# An antibody Fv against a molybdopterin synthase sulfur carrier subunit

A lone arginine stands out at this site on the molybdopterin synthase sulfur carrier subunit from the Terrabacteria group. It projects from a helix beside a stretch made mostly of loops, where acidic side chains mingle with aromatic and small polar ones. All structures and binding outcomes described here come from computation, not measurement.

Target sequence: MASRILKAVITHEMRPHRPMKIAIKLFAGLRDRAGTGDLSVELPEGATVRDAIEAAQHNAPKKWAAPTSLMAAVNNEYVEFTDTVADGDELALIPPVSGG

Starting Fv: VH: DVQLQESGPSLVKPSQTLSLTCSVTGDSFSRYRLSWIRKFPGNRLEYMGYVNSRGYTYYNPSLKSRISITRDTSKNQYYLDLNSVTTEDTATYYCANLLFGYWGQGTLVTVSA VL: DIVLTQSPATLSVTPGNSVSLSCRASQSVSKYLHWYQQKSHESPRLLIKYANQLMSGIPSRFSGSGSGTDFTLSINSVETEDFGMYFCQQSYANPYTFGGGTKLEIK

Here is the predicted structure of the unmutated complex.
Amino acid sequence: MASRILKAVITHEMRPHRPMKIAIKLFAGLRDRAGTGDLSVELPEGATVRDAIEAAQHNAPKKWAAPTSLMAAVNNEYVEFTDTVADGDELALIPPVSGG
Amino acid sequence: DVQLQESGPSLVKPSQTLSLTCSVTGDSFSRYRLSWIRKFPGNRLEYMGYVNSRGYTYYNPSLKSRISITRDTSKNQYYLDLNSVTTEDTATYYCANLLFGYWGQGTLVTVSA
Amino acid sequence: DIVLTQSPATLSVTPGNSVSLSCRASQSVSKYLHWYQQKSHESPRLLIKYANQLMSGIPSRFSGSGSGTDFTLSINSVETEDFGMYFCQQSYANPYTFGGGTKLEIK
């Protein structure tokens, strides 16, 4: 009885940080190359959009090289790859088109 | 069309706070990252930092705790505050969205006694 | 910080000739390298994103190439309106950094 209580206290003090869950949406040719249009990735707190893209590359059913020129949006707002993401964010990856 | 324009004093005394405003017209800029960049005499460009569409900020470590970037999305305005300025802070200051290549016209700020 | 080294510092050219401008990064920036033109008393103008993507409205005589650490901006048949400063900029890592620039001037 006392051993279980001590273990619970120790476990509480050593509680791991919960990773963030990011929903990835892949559109157009990116969906075909990755083998899915939807992914979920887990990332540590402080992770960036680029970290999420790299995780999506590892988690996708098909091996795909993310074009470095693609556009990204978090919750329908354009972002740069160095922007941080947060738990529960939806990250849309949009293949490049010519012009602005 | 999106237009950005910097405004603020052109002369600031050493040790004071340099405060600039970036006004955005033609679109709601709450959807985009707004960056501040400065160009020193001699054509050296320095990235100062940003506030993104979600209100998160990044500051260049070279500016340490002297910099603050804020926004008022209801006014489509973004603000740069640089504390404790010295003559080394004399530069042309730009606000920009680097993803789409929108830059303000730039404003020269001279720091002089 | 990622250092971007541009060369040459000044490039003199007769209109009609072609030129190449170099940007070298101190570490890989993948394709997160962009090119700007800045003329006297003007703001920087974005020419090329992600090493080789020509921006809308930029003449096709401009092109970019490279990845990793070595990047090139090419101007085929330079025109008189092309003279000015050219900067490279990386967006691979914060803080973003700019090269020291190349001045393109008339020979």
């Amino acid at each position: 009885m006392a051993s279980r209580i001590l273990k619970a206290v120790i476990t509480h003090e050593m509680r791991p940080h919960r990773p963030m869950k990011i929903a990835i949406k892949l559109f157009a040719g990116l969906r075909d190359r990755a083998g899915t249009g939807d992914l979920s990735v887990e990332l540590p707190e402080g992770a960036t959009v680029r970290d999420a893209i790299e995780a999506a590359q590892h988690n996708a059913p098909k091996k795909w090289a993310a074009p470095t020129s693609l556009m990204a949006a978090v919750n329908n707002e354009y972002v740069e790859f160095t922007d941080t993401v947060a738990d529960g964010d939806e990250l849309a990856l949009i293949p490049p088109v010519s012009g602005g | 069309d999106v237009q950005l324009q910097e405004s603020g004093p052109s002369l600031v005394k050493p040790s004071q706070t340099l405060s600039l405003t970036c006004s955005v017209t033609g679109d709601s800029f709450s959807r985009y990252r707004l960056s501040w960049i400065r160009k020193f005499p001699g054509n050296r460009l320095e990235y100062m930092g940003y506030v993104n569409s979600r209100g998160y900020t990044y500051y260049n470590p070279s500016l340490k705790s002297r910099i603050s970037i804020t926004r008022d999305t209801s006014k489509n305005q973004y603000y740069l505050d640089l504390n404790s300025v010295t003559t080394e802070d004399t530069a042309t200051y730009y606000c920009a969205n680097l993803l789409f290549g929108y830059w303000g016209q730039g404003t020269l700020v001279t720091v002089s006694a | 910080d990622i250092v971007l080294t541009q060369s040459p510092a000044t490039l003199s050219v007769t209109p009609g000739n072609s030129v190449s401008l170099s940007c070298r990064a101190s570490q890989s920036v993948s394709k997160y390298l962009h090119w700007y033109q800045q003329k006297s008393h003007e703001s920087p103008r974005l020419l090329i994103k992600y090493a080789n993507q020509l921006m809308s409205g930029i003449p096709s005589r401009f092109s970019g190439s490279g990845s990793g650490t070595d990047f090139t901006l090419s101007i085929n048949s330079v025109e008189t309106e092309d003279f000015g400063m050219y900067f490279c900029q990386q967006s691979y890592a914060n803080p973003y950094t700019f090269g020291g620039g190349t001045k393109l001037e008339i020979k």

Binder residues carry the prefix HC (heavy chain) or LC (light chain), and unprefixed residues belong to the target. Numbering is sequential along each chain and follows no antibody scheme. Each round is compared with the baseline, the best design up to that point.

## Round 1: HC 32, LC 32 and LC 50

With HC Tyr32Ser, LC Tyr32Glu and LC Tyr50Phe, predicted binding is stronger. In CDR-L1, the tyrosine packed against Arg50 and Phe81; the glutamate keeps the Phe81 contact and forms a salt bridge with Arg50. HC Ser32 still rests on Tyr78, and LC Phe50 on Thr68 and Ser69, although HC Arg54 loses its packing on Val74. The new charge pair is a plausible source of the gain, but is not tested alone. All three substitutions enter the baseline.

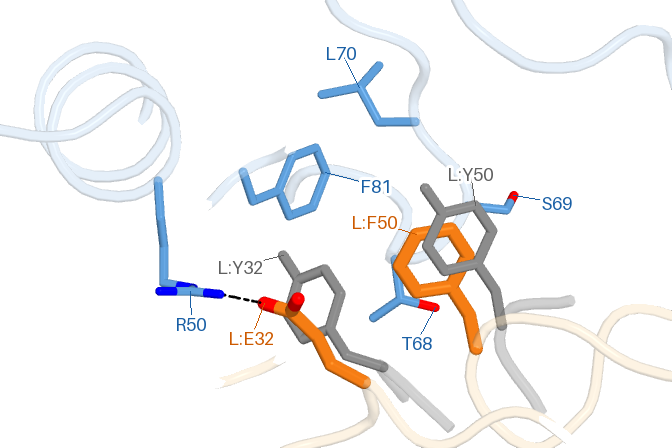
LC Tyr50Phe and LC Tyr32Glu near Arg50, Thr68, Ser69 and Phe81, with old side chains in gray, new ones in orange and target residues in blue. Here and below, any dashes link polar atoms that lie close in one sampled model; the discussion ignores those that don't recur across predictions.

## Round 2: HC 32, LC 32 and LC 50

HC Ser32His, LC Glu32Tyr and LC Phe50Tyr together lower predicted affinity. The histidine and LC Tyr50 keep their predecessors' partners, and HC Arg54 gains a hydrogen bond to the Thr84 backbone. LC Tyr32, however, only packs against Arg50, so the missing salt bridge is the likeliest cost. The baseline stands.

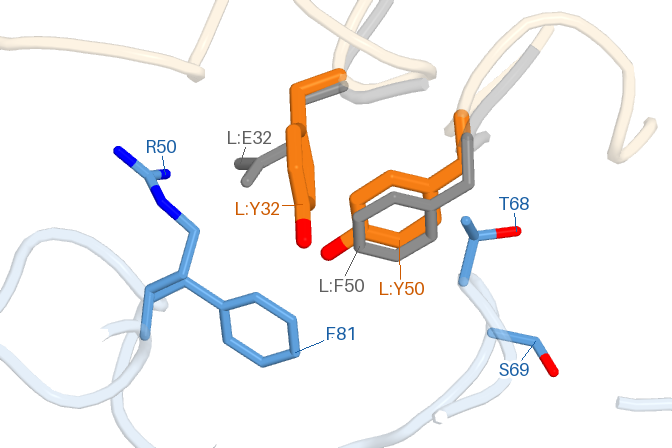
LC Phe50Tyr and LC Glu32Tyr beside Arg50, Thr68, Ser69 and Phe81.

## Round 3: HC 50, LC 32 and LC 96

The combination of HC Tyr50Arg, LC Glu32Met and LC Tyr96Leu is predicted to be highly damaging. HC Arg50 turns a glancing contact with Asp83 into a salt bridge, but the methionine gives up the one with the target's Arg50. In CDR-L3, leucine cannot make the tyrosine's hydrogen bonds to Glu80 and Thr82, and HC Arg33 also loses its bond to Thr82. These polar losses appear to outweigh the gains, which include a bond from LC Asn94 to the Thr82 backbone.

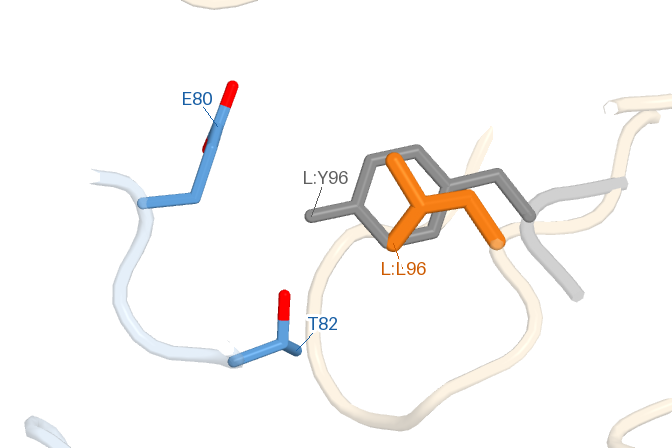
LC Tyr96Leu next to Glu80 and Thr82.

## Round 4: HC 53 and HC 54

When HC Ser53His and HC Arg54His are introduced into CDR-H2, the modelled interface deteriorates sharply. A hydrogen bond from the serine to Glu77 becomes simple packing. The arginine's salt bridge to Asp89 disappears, leaving a histidine that only grazes Asn75. Shorter than arginine and mostly uncharged, histidine is probably a poor partner for that aspartate.

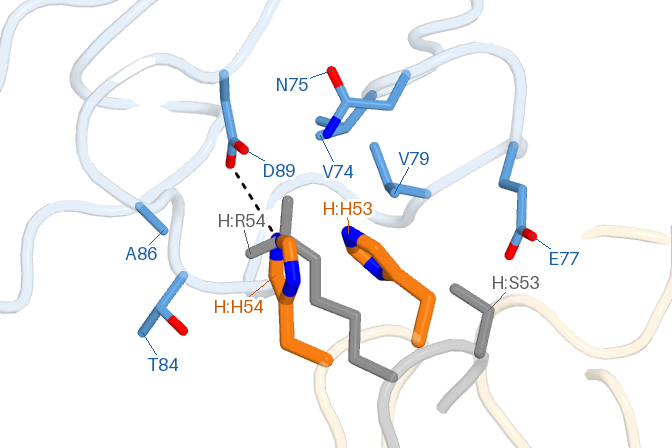
HC Arg54His and HC Ser53His among Val74, Asn75, Glu77 and Asp89.

## Round 5: HC 99, LC 32 and LC 92

Predicted binding is much weaker with HC Leu99Ile, LC Glu32Trp and LC Tyr92Glu. In CDR-H3, isoleucine exchanges Met71 for Val79 while staying against Tyr78 and Glu80. The tryptophan packs on Arg50 and Phe81, and the salt bridge to Arg50 passes to LC Glu92, which keeps its backbone hydrogen bond but lacks the tyrosine's packing. Supplying the charge from another position does not rescue this combination.

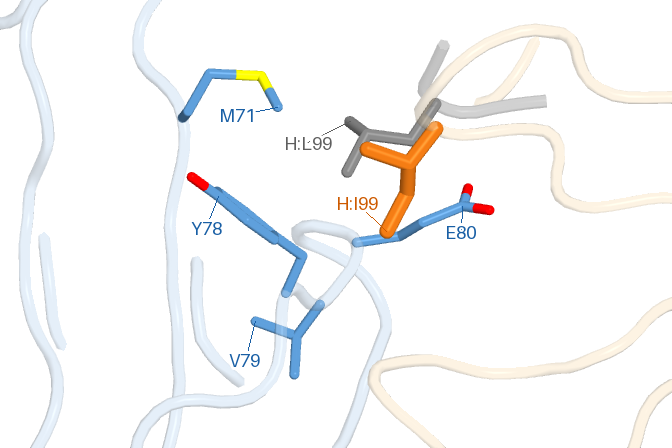
HC Leu99Ile with Met71, Tyr78, Val79 and Glu80.

## Round 6: HC 100, LC 32 and LC 94

HC Phe100Leu, LC Glu32Gln and LC Asn94Tyr are predicted to be very harmful as a set. The variant has no reliable placement on the target, so only the old contacts offer clues. The phenylalanine lay against Met71 and Tyr78, the glutamate paired with Arg50, and the asparagine merely brushed Thr82. Losing the ring, losing the charge or adding bulk could each contribute.

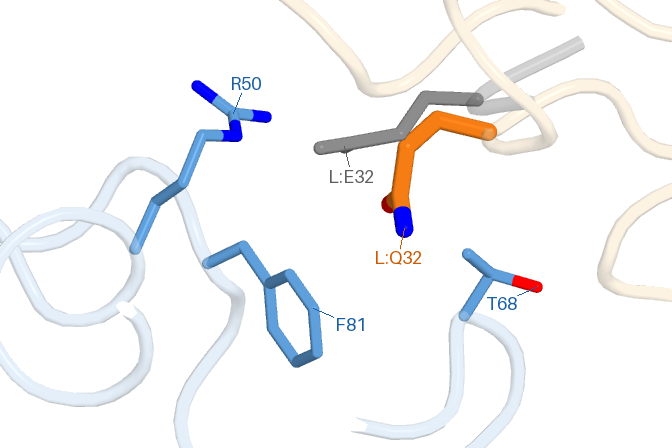
LC Glu32Gln near Arg50, Thr68 and Phe81.

## Round 7: HC 52, HC 54 and LC 92

After HC Asn52Thr, HC Arg54Val and LC Tyr92Phe, predicted affinity is far lower. No dependable binding geometry emerges. The asparagine had only a marginal contact with Asp83, and phenylalanine preserves the ring that lay on Arg50. Suspicion therefore falls mainly on the valine, which cannot pair with Asp89.

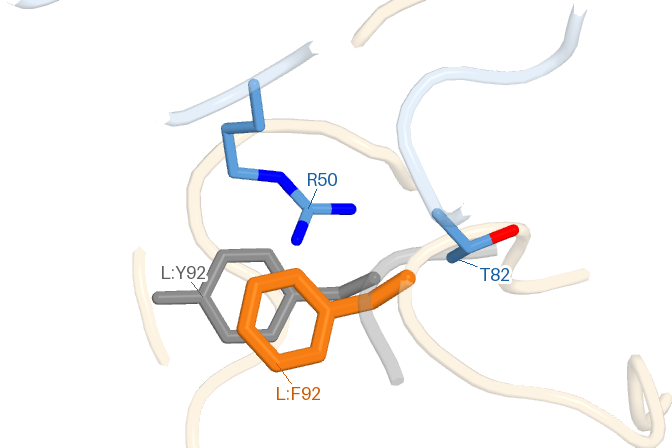
LC Tyr92Phe beside Arg50 and Thr82.

## Round 8: HC 33, LC 91 and LC 92

Combining HC Arg33Gln, LC Ser91Leu and LC Tyr92Asp greatly weakens predicted binding. Again the arrangement of the complex is uncertain. The CDR-H1 arginine formed salt bridges with Glu80 and Asp83 and a hydrogen bond with Thr82, a network that neutral glutamine is unlikely to reproduce. Both LC positions bonded to Arg50 through their backbones, which the new side chains may disturb.

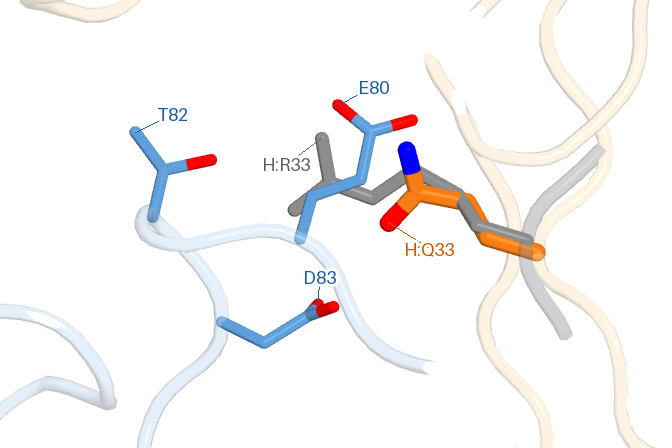
HC Arg33Gln with Glu80, Thr82 and Asp83, the variant overlaid on the baseline's pose.

## Round 9: HC 32, LC 31 and LC 50

HC Ser32Gly, LC Lys31Asn and LC Phe50Tyr are predicted to be tolerated, with essentially no change. Glycine nearly loses touch with Tyr78, and LC Tyr50 packs on Ser69 but no longer on Thr68. In return, the asparagine hydrogen-bonds to the backbone of Thr68, where lysine only packed, and HC Arg54 bonds to the Thr84 backbone. Small gains and losses may cancel, and the baseline is retained.

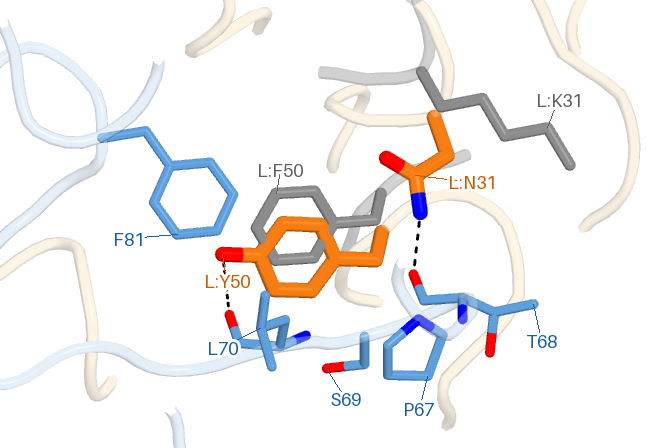
LC Phe50Tyr and LC Lys31Asn along Pro67, Thr68 and Ser69.

## Round 10: HC 30 and HC 56

The modelled interface improves with HC Ser30Thr and HC Tyr56Asp. Neither old residue has a stable contact with the target, nor does the threonine, and the aspartate only skims Thr84. The contacts do not explain the gain. Both substitutions are carried forward.

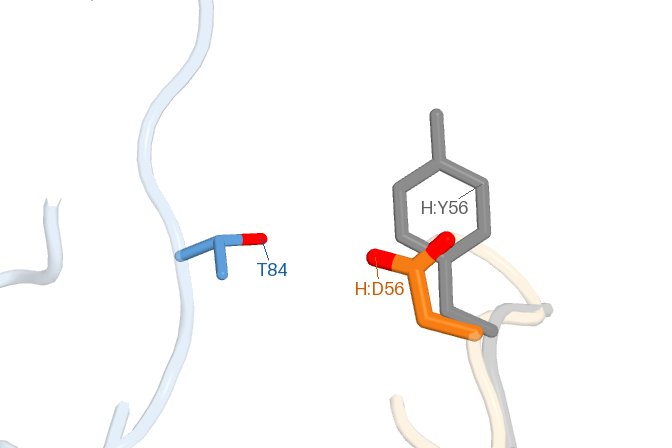
HC Tyr56Asp near Thr84.

## Round 11: HC 33, HC 53 and LC 96

HC Arg33Lys, HC Ser53Asn and LC Tyr96Lys leave predicted affinity much lower. HC Lys33 forms salt bridges with Glu80 and Asp83 but drops the hydrogen bond to Thr82. LC Lys96 pairs with Glu80 and bonds to Thr82, without the ring's packing, while the asparagine only packs on Glu77 where serine made a hydrogen bond. Contacts elsewhere with Tyr78, Phe81 and Asp83 also go. Matching charges seems insufficient when shape and hydrogen bonding suffer.

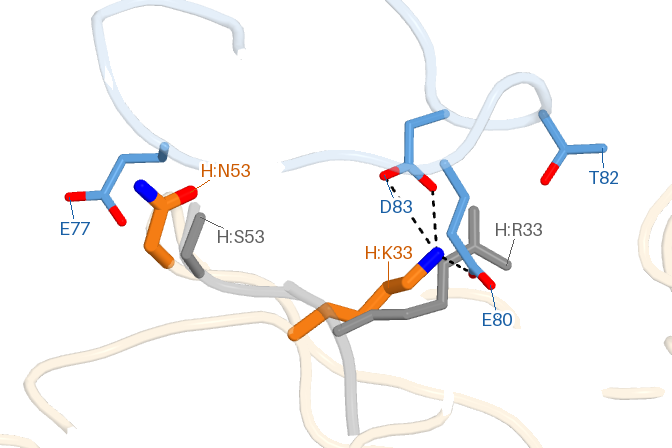
HC Arg33Lys and HC Ser53Asn facing Glu77, Glu80, Thr82 and Asp83.

## Round 12: HC 31, HC 99 and LC 92

Together, HC Arg31Trp, HC Leu99Thr and LC Tyr92Phe are predicted to be advantageous. Threonine trades the leucine's packing on Met71, Tyr78 and Glu80 for backbone and side-chain hydrogen bonds to Glu80, a partner suited to its hydroxyl. The tryptophan, like the arginine before it, makes only slight contact, and LC Phe92 holds Arg50 as tyrosine did.

HC Thr30 and HC Ser32 now bond backbone to backbone with Tyr78, although the serine's packing there and some contacts with Glu80 and Asp83 are lost. The new hydrogen bonds may account for the gain, and all three substitutions join the baseline.

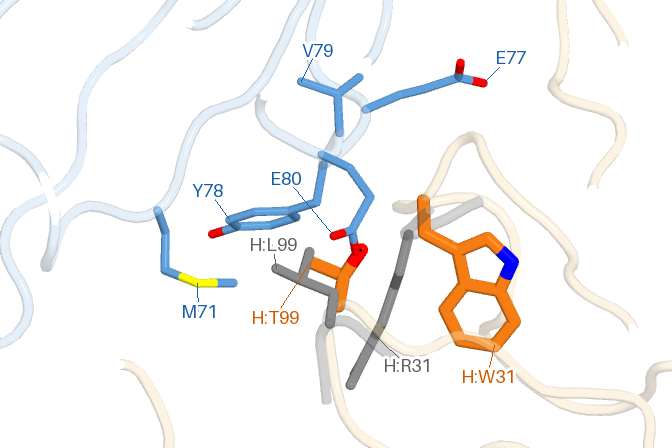
HC Leu99Thr and HC Arg31Trp with Met71, Glu77, Tyr78 and Glu80.

## Round 13: HC 29, HC 33 and HC 53

With HC Phe29Tyr, HC Arg33Lys and HC Ser53Arg, predicted binding is weaker. The tyrosine loses a faint contact with Glu77, and HC Arg53 replaces the serine's hydrogen bond to that residue with a salt bridge. Lysine again pairs with Glu80 and Asp83 but misses Thr82. This repeated loss suggests that arginine's branched guanidinium group serves the cluster better than a single amine.

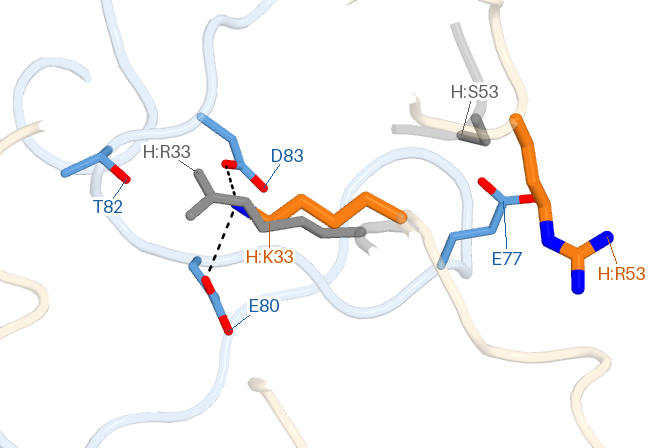
HC Arg33Lys and HC Ser53Arg beside Glu77, Glu80, Thr82 and Asp83.

## Round 14: HC 53, HC 54 and HC 98

HC Ser53Arg, HC Arg54Phe and HC Leu98Asp cause a steep deterioration of the modelled interface. The variant cannot be positioned with confidence. It removes the serine that bonded to Glu77 and the arginine that paired with Asp89. It also puts a negative charge where leucine lightly touched Glu80, which may add repulsion.

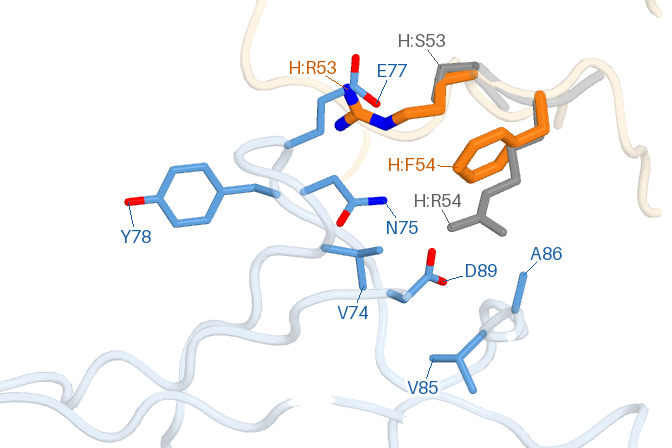
HC Arg54Phe and HC Ser53Arg near Val74, Glu77 and Asp89, the variant superimposed on the baseline's pose.

## Round 15: HC 54, HC 100 and LC 96

The set HC Arg54Lys, HC Phe100Tyr and LC Tyr96Asp is predicted to be severely damaging. No trustworthy pose is obtained. Lysine keeps the charge that paired with Asp89 but has less reach, and tyrosine adds a hydroxyl to the ring that lay on Met71 and Tyr78. The aspartate may be most disruptive, since it replaces a hydrogen-bond partner of Glu80 and Thr82 with a charge that would repel Glu80.

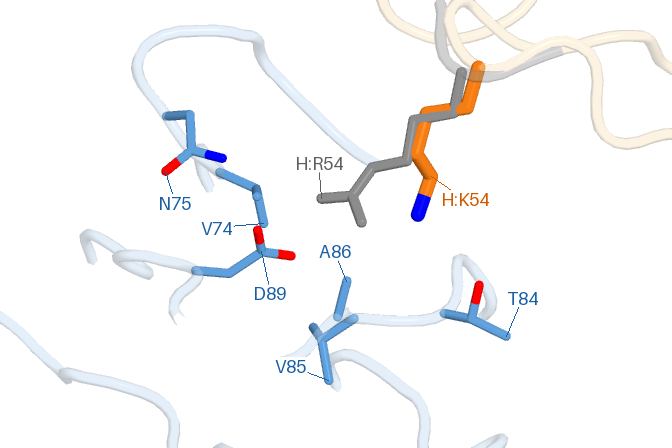
HC Arg54Lys among Val74, Asn75, Thr84 and Asp89.

## The resulting design

The round 12 design is the best overall, with a confidently modelled interface and much stronger predicted binding than the start. It carries HC Ser30Thr, Arg31Trp, Tyr32Ser, Tyr56Asp and Leu99Thr, together with LC Tyr32Glu, Tyr50Phe and Tyr92Phe.

Final Fv: VH: DVQLQESGPSLVKPSQTLSLTCSVTGDSFTWSRLSWIRKFPGNRLEYMGYVNSRGDTYYNPSLKSRISITRDTSKNQYYLDLNSVTTEDTATYYCANLTFGYWGQGTLVTVSA VL: DIVLTQSPATLSVTPGNSVSLSCRASQSVSKELHWYQQKSHESPRLLIKFANQLMSGIPSRFSGSGSGTDFTLSINSVETEDFGMYFCQQSFANPYTFGGGTKLEIK

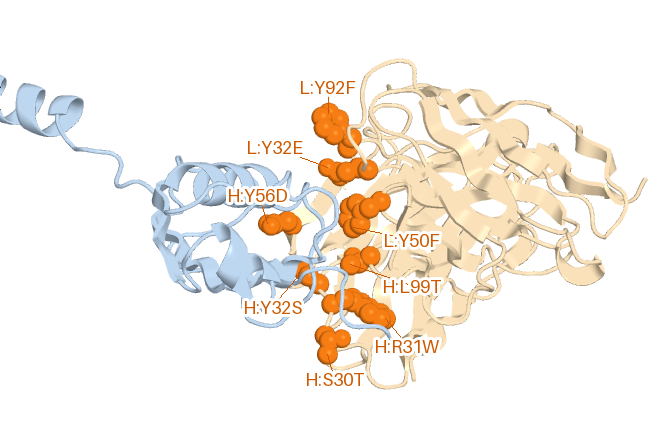
The final complex, with the target in pale blue, the binder in pale orange and side chains that differ from the start as orange spheres.

## What the target wants

Because the substitutions came in groups, each positional preference is an inference. Around Arg50, the predictions favor glutamate at LC 32 and an aromatic ring at LC 92. On the acidic loop they favor arginine at HC 33 for Glu80, Thr82 and Asp83, and arginine at HC 54 for Asp89. Hydroxyl groups complete the network: HC Ser53 at Glu77, HC Thr99 at Glu80, and LC Tyr96 between Glu80 and Thr82.

The favored packing comes from HC Phe100 against Met71 and Tyr78, and from a ring at LC 50 beside Thr68 and Ser69. HC 30 and HC 32 hold Tyr78 through their backbones, and a small side chain appears sufficient at HC 32.

The predictions argue against removing the charge at LC 32, replacing either key arginine even with lysine, enlarging HC Ser53, or placing an acid near Glu80. They also disfavor buying a new salt bridge at the expense of established hydrogen bonds and packing.